# Design review: a nanobody against a DUF5659 domain-containing protein

The target is a DUF5659 domain-containing protein from Candidatus Gottesmanbacteria; the sequence used may be a single domain of it.

Target sequence: MKTSDITLATTISLWILPEKIERIKNSNKVFFVYPENKKIDDIVEKYWRRELRVEPRSFFDQLRALKGQIYATE

The binder is a nanobody of 118 residues, numbered sequentially along the chain rather than by an antibody scheme.

Starting binder sequence: QVQLVETGGGLVQAGGSLRLSCATSGFTVSGQLSGWYRQAPGKERELVASINPLGNPFYADSVKGRFTISRDNAKNTISLEMNSLKPDDTAVYYCNIWISEPGPRGNWGQGTQVTVSS

Folding the sequences together gives this model.
Amino acid sequence: MKTSDITLATTISLWILPEKIERIKNSNKVFFVYPENKKIDDIVEKYWRRELRVEPRSFFDQLRALKGQIYATE
Amino acid sequence: QVQLVETGGGLVQAGGSLRLSCATSGFTVSGQLSGWYRQAPGKERELVASINPLGNPFYADSVKGRFTISRDNAKNTISLEMNSLKPDDTAVYYCNIWISEPGPRGNWGQGTQVTVSS
Repeated sequence: MKTSDITLATTISLWILPEKIERIKNSNKVFFVYPENKKIDDIVEKYWRRELRVEPRSFFDQLRALKGQIYATE
Repeated sequence: QVQLVETGGGLVQAGGSLRLSCATSGFTVSGQLSGWYRQAPGKERELVASINPLGNPFYADSVKGRFTISRDNAKNTISLEMNSLKPDDTAVYYCNIWISEPGPRGNWGQGTQVTVSS
């Protein structure tokens, strides 16, 4: 599973580490790559159905962590 | 400067147990998403387990029920208890932690070898 949506990636990353970050060639855009797993599929489904509940400071901290990793990627 | 040192690997017979430890320095493990990866010869590195800031674990399907991840905030360590080991668990195991200010090459250590004989 991979996504360039930082909000979805931050949401998944509250539970599961990304396997890697892939940079799109000649772009500032990246993909966050996660393992194929039913737990991840369930998180993504609940995310789109607006059924997830998250601790807001943990979400913000994880968002900053992912953004920091993007800027470190070259 | 974040540093990660994996220990606890070794040679064990199938059905045996090992406990891996990840000593961390340069940051506090509490409140951080962290985990264990492994890489077998000729294969890509894969996520084995992670533990979120609240202590909720995730396990890859291949290890669920056999491995337990934990975090000790007082010792600033992350551990992986591996039970019912199989030859397919043979790999170099790495810990990693995703933080807002990572080093230039991320936060990978040298890893620790786990070899499971039949």

Every structure and every binding outcome below is computed; nothing here has been measured.

## The site

The target offers a greasy strip with polar edges. Its centre is Trp15, Ile16, Leu17 and Pro18, continuing to Leu66 and Gln69 on a helix. Glu19, Asn37, Lys39 and Arg64 supply polarity and charge around it.

In the starting model, binder Leu33, Tyr37 and Leu47 cover target Leu17, while the side chains of binder Ser50 and Asn52 hydrogen-bond to the target backbone at Trp15 and Leu14. Binder Phe58 lies against Ile16 and Asn37. Binder Trp98, in CDR3, reaches the helix. The starting binder is the first template, and each variant is compared with the template of the moment.

## Proline 57 to tyrosine, tryptophan 98 to arginine

Pro57, in CDR2, makes a hydrogen bond from its own backbone to target Lys39. Trp98, in CDR3, lies against target Leu17, Pro18, Ile21, Leu66 and Gln69. Both change here.

On this prediction, the two changes together would make binding much weaker, so the template stands. The model finds no reliable placement for either new side chain. A likely factor is arginine's charge, poorly suited to the mostly greasy surface that tryptophan covers, though the tyrosine may share the blame.

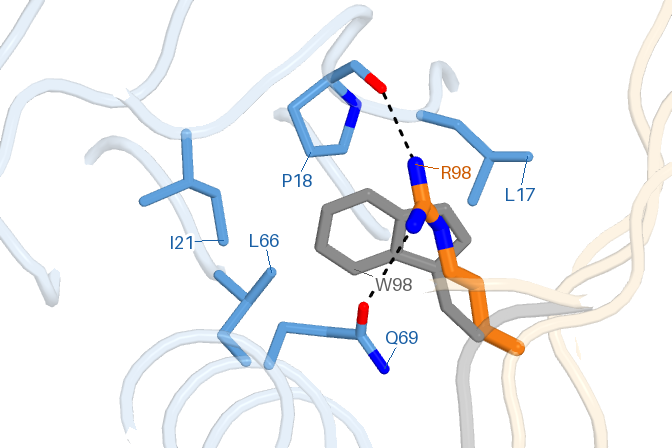
Tryptophan 98 to arginine, with the old side chain in gray, the new one in orange and target Leu17, Pro18, Ile21, Leu66 and Gln69 in blue. The close-ups each come from a single predicted structure, whose polar contacts are dashed; a bond that most other predictions lack is treated as absent in the text.

## Serine 50 to alanine, proline 57 to threonine

Ser50, in CDR2, hydrogen-bonds through its side chain to the backbone of target Trp15 and touches Leu17. Pro57 again holds Lys39 through its backbone.

It is binding to the target that is assessed for this variant, and it is predicted to bind far less strongly than the template, which is kept. Neither new residue is placed with confidence. Alanine has no hydroxyl to replace serine's hydrogen bond, which probably contributes; the share due to threonine is unknown.

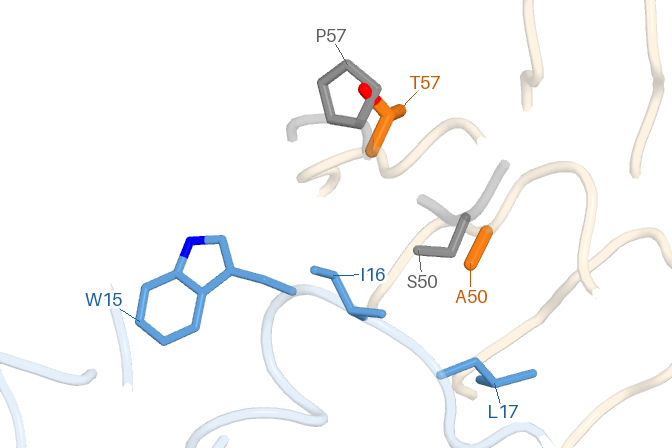
Serine 50 to alanine and proline 57 to threonine, near target Trp15, Ile16 and Leu17.

## Phenylalanine 58 to tyrosine, tryptophan 98 to leucine

Phe58, in CDR2, rests on target Ile16 and Asn37. Trp98 still spans Leu17, Pro18, Ile21, Leu66 and Gln69.

Variant with tyrosine 58 and leucine 98 on the binder; predicted affinity increased relative to the template. Both changes carry forward. Tyr58 keeps its neighbours and adds target Pro35, while Leu98 gives up the Leu17 side and settles on Ala65, Leu66 and Gln69. Leucine plausibly suits this patch because it is smaller yet still greasy, but the gain cannot be divided between the two changes.

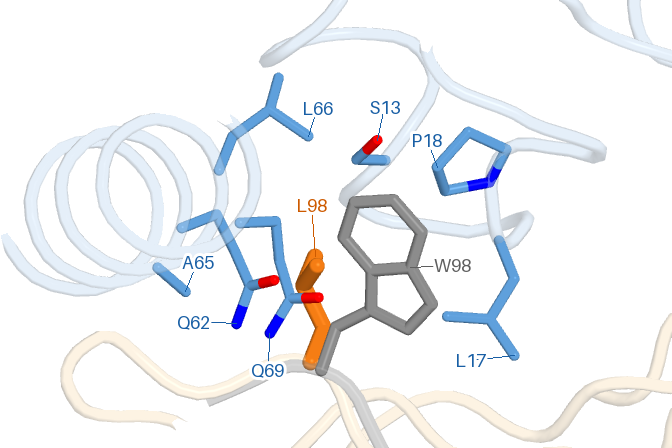
Tryptophan 98 to leucine, with target Leu17, Pro18, Ala65, Leu66 and Gln69 among the residues drawn.

## Asparagine 56 to isoleucine, arginine 105 to lysine

Asn56, in CDR2, only grazes target Trp15. Arg105, late in CDR3, has no steady partner on the target.

On this prediction, the paired changes would make binding stronger, and both join the template. Ile56 now sits firmly against Trp15, while Lys105 comes no closer than a marginal approach to Ala72. The likeliest reason is that a greasy side chain suits tryptophan's broad ring better than a polar amide does. Binder Glu46 also no longer sits close to the like-charged target Glu19.

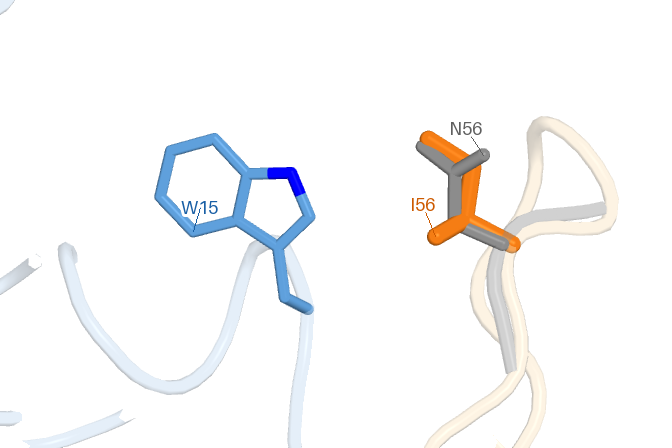
Asparagine 56 to isoleucine, beside target Trp15.

## Isoleucine 99 to valine, glycine 106 to asparagine

Ile99, in CDR3, makes a hydrogen bond from its backbone to target Gln69. Gly106 lies at the fringe, near Ala72.

It is binding to the target that is assessed here, and this variant is predicted to bind far less strongly than the template, which remains in place. Val99 loses the bond to Gln69 and has only a faint contact with Ala65; Asn106 finds nothing steady. Ile56 comes away from Trp15, Ser100 from Arg64 and Pro102 from Gln69. Such scattered losses suggest that the binder shifts as a whole, but do not show which change is responsible.

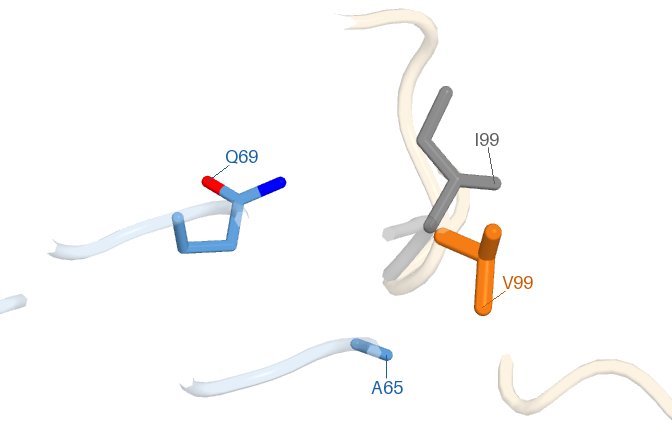
Isoleucine 99 to valine, with target Ala65 and Gln69.

## Leucine 33 to isoleucine, leucine 98 to tyrosine

Leu33, in CDR1, nestles among target Ser13, Ile16 and Leu17. Leu98 covers Ala65, Leu66 and Gln69.

Variant with isoleucine 33 and tyrosine 98 on the binder; predicted affinity decreased relative to the template, which is retained. Ile33 swaps Ser13 for Trp15, and Tyr98 reaches Leu17 and Pro18 but leaves Ala65. Elsewhere, the backbone hydrogen bond from binder Leu47 to Glu19 disappears, as does Asn52's contact with Trp15. The bulkier tyrosine may cost more in displaced neighbours than it gains in reach.

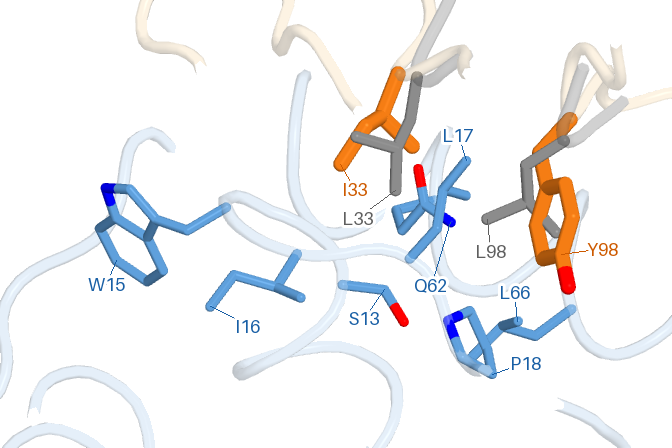
Leucine 33 to isoleucine and leucine 98 to tyrosine, around target Trp15, Ile16, Leu17, Pro18 and Leu66.

## Tyrosine 58 to methionine, glycine 106 to asparagine

Tyr58 sits against target Ile16, Pro35 and Asn37. Gly106 is again a fringe residue near Ala72.

On this prediction, the two changes would make binding much weaker, and the template is unchanged. No dependable pose emerges for either position. Methionine is greasy but has neither an aromatic ring nor a hydroxyl, a plausible handicap at this mixed patch. The asparagine could also contribute.

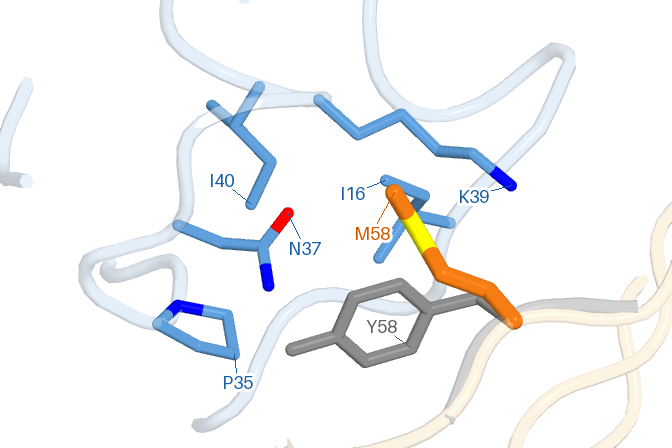
Tyrosine 58 to methionine, laid onto the earlier design's pose, near target Ile16, Pro35, Asn37 and Lys39.

## Serine 100 to proline, glycine 106 to isoleucine

Ser100, in CDR3, rests on target Arg64, and Gly106 hovers near Ala72.

It is binding to the target that is assessed for this pair, and the variant is predicted to bind less strongly than the template, which stays. Pro100 keeps Arg64 and adds target Asp61, and binder Glu101 gains Gly68 and Tyr71. Against that, Ile99 loses its backbone bond to Gln69, Leu98 leaves Leu66 and Pro102 leaves Gly68. Proline's rigid ring may reshape the loop, so that new contacts come at the expense of established ones.

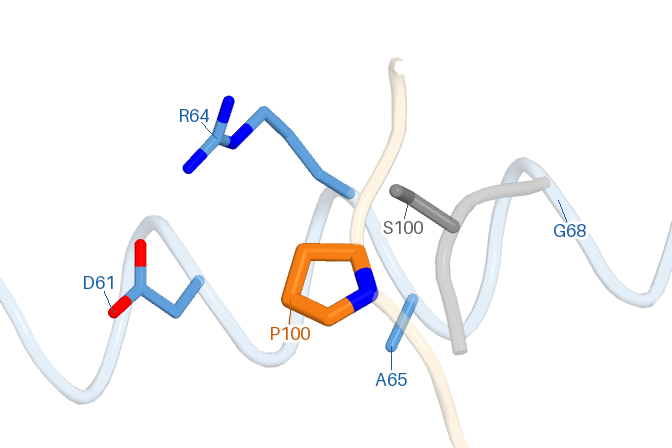
Serine 100 to proline, with target Asp61, Arg64, Ala65 and Gly68.

## Proline 104 to aspartate, lysine 105 to glutamine

Both residues are at the end of CDR3 and have only slight contact with target Ala72.

Variant with aspartate 104 and glutamine 105 on the binder; predicted affinity decreased relative to the template, which is kept. Both marginal contacts vanish, and no others change. That is too little to explain the result.

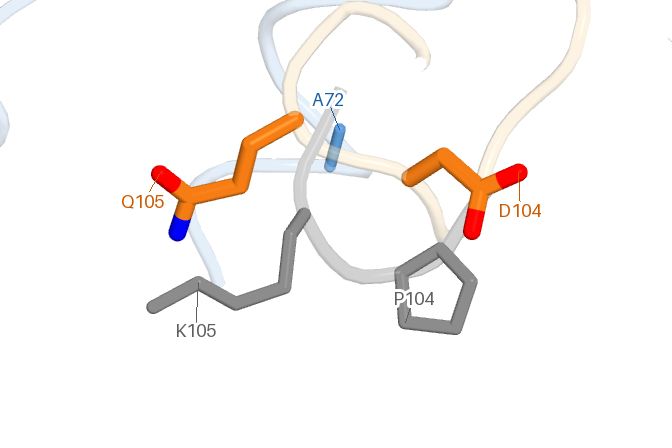
Proline 104 to aspartate and lysine 105 to glutamine, near target Ala72.

## Tyrosine 58 to leucine, isoleucine 99 to valine

Tyr58 covers target Ile16, Pro35 and Asn37, and Ile99 bonds to Gln69 through its backbone.

On this prediction, the combination would make binding much weaker, leaving the template as it was. Neither residue has a trustworthy position in the model. Leucine, like methionine before it, lacks tyrosine's ring and hydroxyl, which fits the result without excluding a contribution from valine.

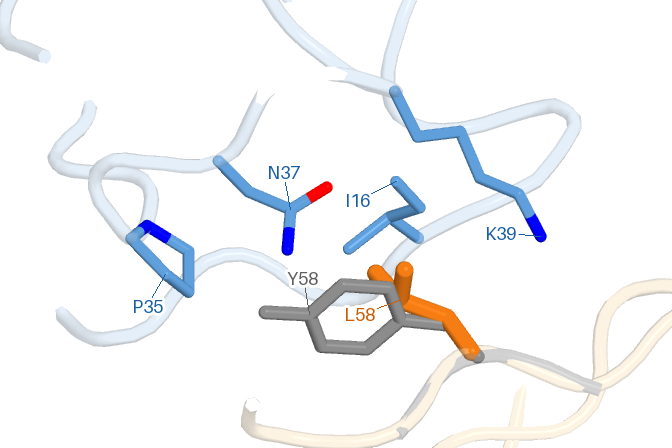
Tyrosine 58 to leucine, laid onto the earlier design's pose, near target Ile16, Pro35, Asn37 and Lys39.

## Leucine 54 to glutamine, tyrosine 58 to tryptophan

Leu54, in CDR2, has no steady contact with the target. Tyr58 has the same three neighbours as before.

It is binding to the target that is assessed once more, and this variant is predicted to bind more strongly than the template. Both changes carry forward. Trp58 keeps Ile16, Pro35 and Asn37, adds Lys39 and gains a hydrogen bond to Asn37. The Ser50 side chain now hydrogen-bonds to the backbone of Leu17. Tryptophan's larger aromatic surface is the likely asset, since Gln54 still touches nothing steadily, though its effect is not isolated.

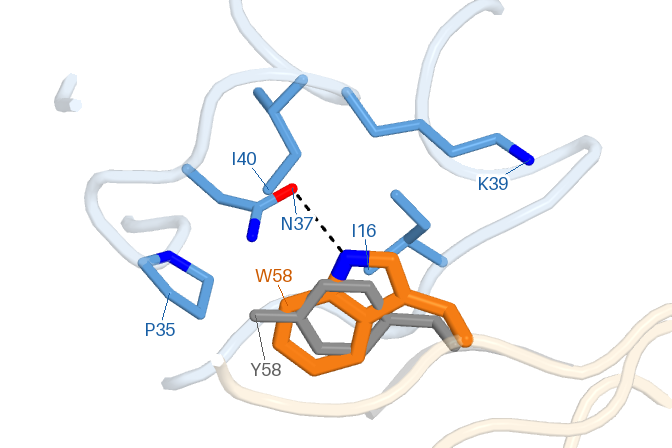
Tyrosine 58 to tryptophan, with target Ile16, Pro35, Asn37, Lys39 and Ile40.

## Leucine 33 to tryptophan, serine 50 to phenylalanine

Leu33 touches target Ser13, Ile16 and Leu17, and Ser50 holds the backbone of Leu17.

Variant with tryptophan 33 and phenylalanine 50 on the binder; predicted affinity greatly decreased relative to the template, which stands. The model places neither ring reliably. Two much larger side chains probably crowd this close-fitting centre, and phenylalanine cannot replace serine's hydrogen bond.

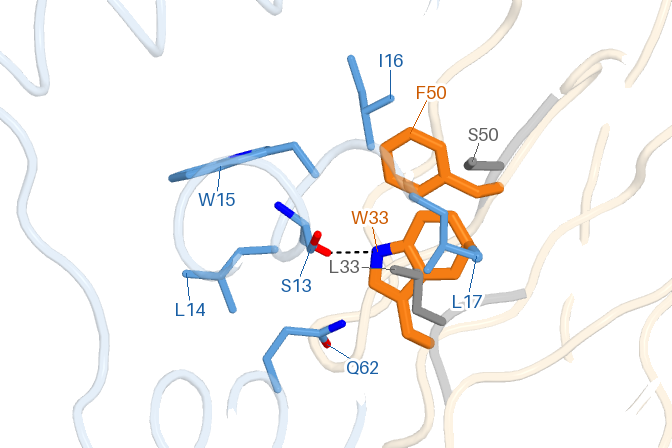
Leucine 33 to tryptophan and serine 50 to phenylalanine, around target Ser13, Leu14, Trp15, Ile16 and Leu17.

## Glycine 35 to isoleucine, glycine 103 to leucine

Gly35, in CDR1, brushes target Leu17. Gly103, in CDR3, has a similarly light contact with Ala72.

On this prediction, filling both glycine positions would make binding much weaker, and neither change is kept. The model offers no secure position for either side chain. Added bulk where there was none is a reasonable suspect, but the two sites cannot be separated.

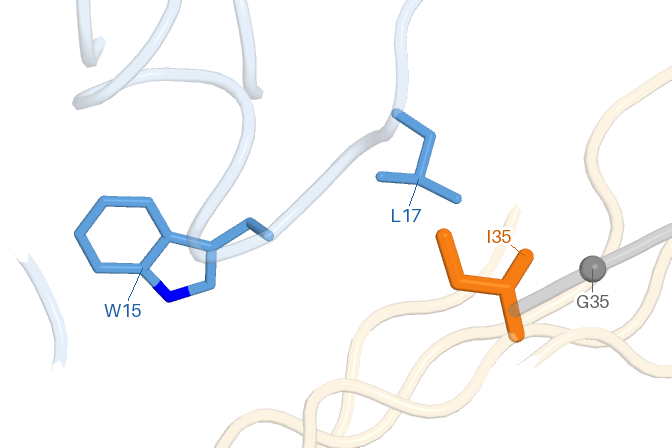
Glycine 35 to isoleucine, near target Trp15 and Leu17.

## Isoleucine 97 to proline, serine 100 to arginine

Ile97, at the start of CDR3, lightly meets target Gln69, while Ser100 rests on Arg64.

It is binding to the target that is assessed here too, and the variant is predicted to bind far less strongly than the template, which is retained. Pro97 keeps its light contact, whereas Arg100 has only weak contact with Arg64 and Ala65. Placing one positive charge beside another is probably unfavourable, though proline 97 may also matter.

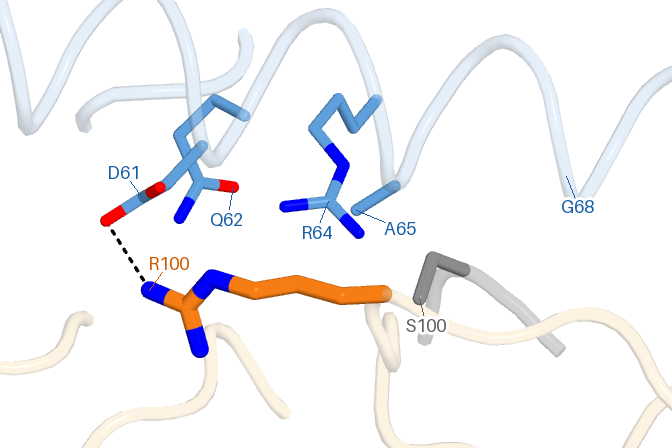
Serine 100 to arginine, with target Asp61, Gln62, Arg64, Ala65 and Gly68.

## Glycine 103 to glutamate, proline 104 to aspartate

Gly103 and Pro104 each make a marginal contact with target Ala72.

Variant with glutamate 103 and aspartate 104 on the binder; predicted affinity decreased relative to the template, which remains. Neither acid finds a steady partner. Ile99 loses its backbone bond to Gln69, and Pro102 parts from Gln69 and Ala72, while Ser100 gains Ala65. Two added negative charges with no partner on the target may disturb the loop.

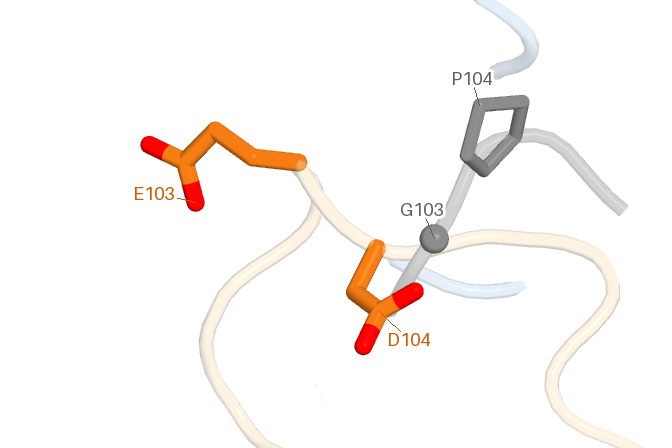
Glycine 103 to glutamate and proline 104 to aspartate, with the old binder laid onto the new pose and no target residue close enough to draw.

## Leucine 33 to phenylalanine, proline 102 to leucine

Leu33 keeps its place among target Ser13, Ile16 and Leu17. Pro102, in CDR3, lies along Gly68, Gln69 and Ala72.

On this prediction, these changes would make binding much weaker, and the template holds. Neither new side chain has a dependable pose. Phenylalanine is probably too large for leucine's place, but the loss of proline 102 could matter as much.

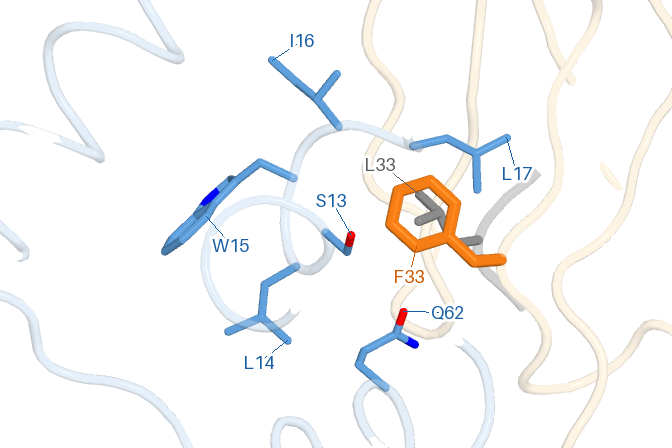
Leucine 33 to phenylalanine, near target Ser13, Leu14, Trp15, Ile16 and Leu17.

## Serine 50 to methionine, serine 100 to tryptophan

Ser50 hydrogen-bonds to the backbone of target Leu17, and Ser100 rests on Arg64.

It is binding to the target that is assessed for both serine changes, and the variant is predicted to bind far less strongly than the template. Neither is adopted, and neither residue is confidently placed. Both replacements are much bulkier than serine, and methionine cannot restore the hydrogen bond at position 50.

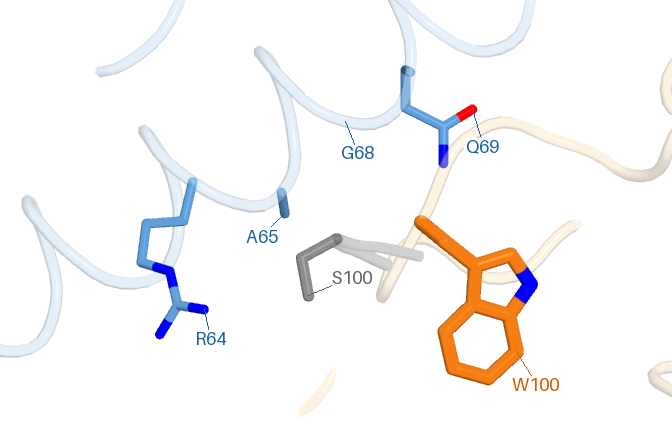
Serine 100 to tryptophan, laid onto the earlier design's pose, near target Arg64, Ala65, Gly68 and Gln69.

## The best design

The best design is the template carrying glutamine 54, isoleucine 56, tryptophan 58, leucine 98 and lysine 105. It is predicted to bind far more strongly than the starting binder, with moderate confidence in its interface.

Final binder sequence: QVQLVETGGGLVQAGGSLRLSCATSGFTVSGQLSGWYRQAPGKERELVASINPQGIPWYADSVKGRFTISRDNAKNTISLEMNSLKPDDTAVYYCNILISEPGPKGNWGQGTQVTVSS

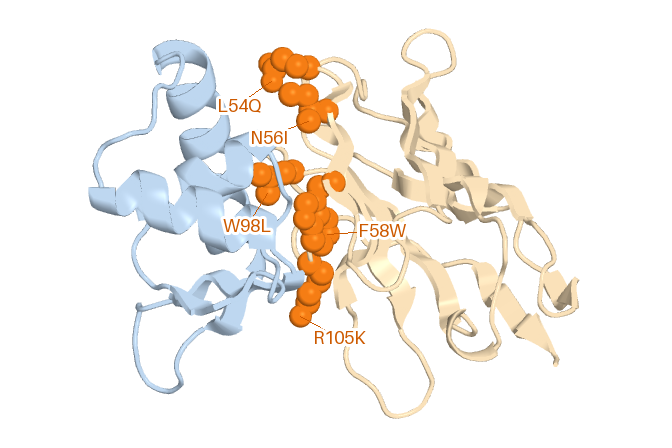
The whole final complex, with the target in pale blue, the binder in pale orange and the side chains that differ from the start as orange spheres.

## What this target wants from a binder

Every variant changes two residues, so these lessons are what the predictions favor, not isolated effects.

CDR2 carries much of the interface. Position 58 favors a large aromatic side chain over Ile16, Pro35 and Asn37: tyrosine and then tryptophan accompany gains, while methionine and leucine accompany large losses. Position 56 favors a greasy residue against Trp15. Position 50 favors small, polar serine, since alanine, phenylalanine and methionine all appear in much weaker variants. Proline 57 is best left alone, as both replacements coincide with large losses.

In CDR1, leucine 33 looks well sized for Ser13, Ile16 and Leu17; isoleucine, phenylalanine and tryptophan all appear in weaker variants. Glycine 35 is a poor place to try bulk.

In CDR3, position 98 favors leucine against Ala65, Leu66 and Gln69, with arginine the clearest thing to avoid. Keep isoleucine 99, whose backbone meets Gln69, and small serine 100 beside Arg64, where arginine and tryptophan accompany large losses and proline a lesser one. Proline 102 also merits keeping. From 103 to 106, direct contact is slight, yet added acids, or side chains in place of the glycines, accompany losses that the contacts only partly explain.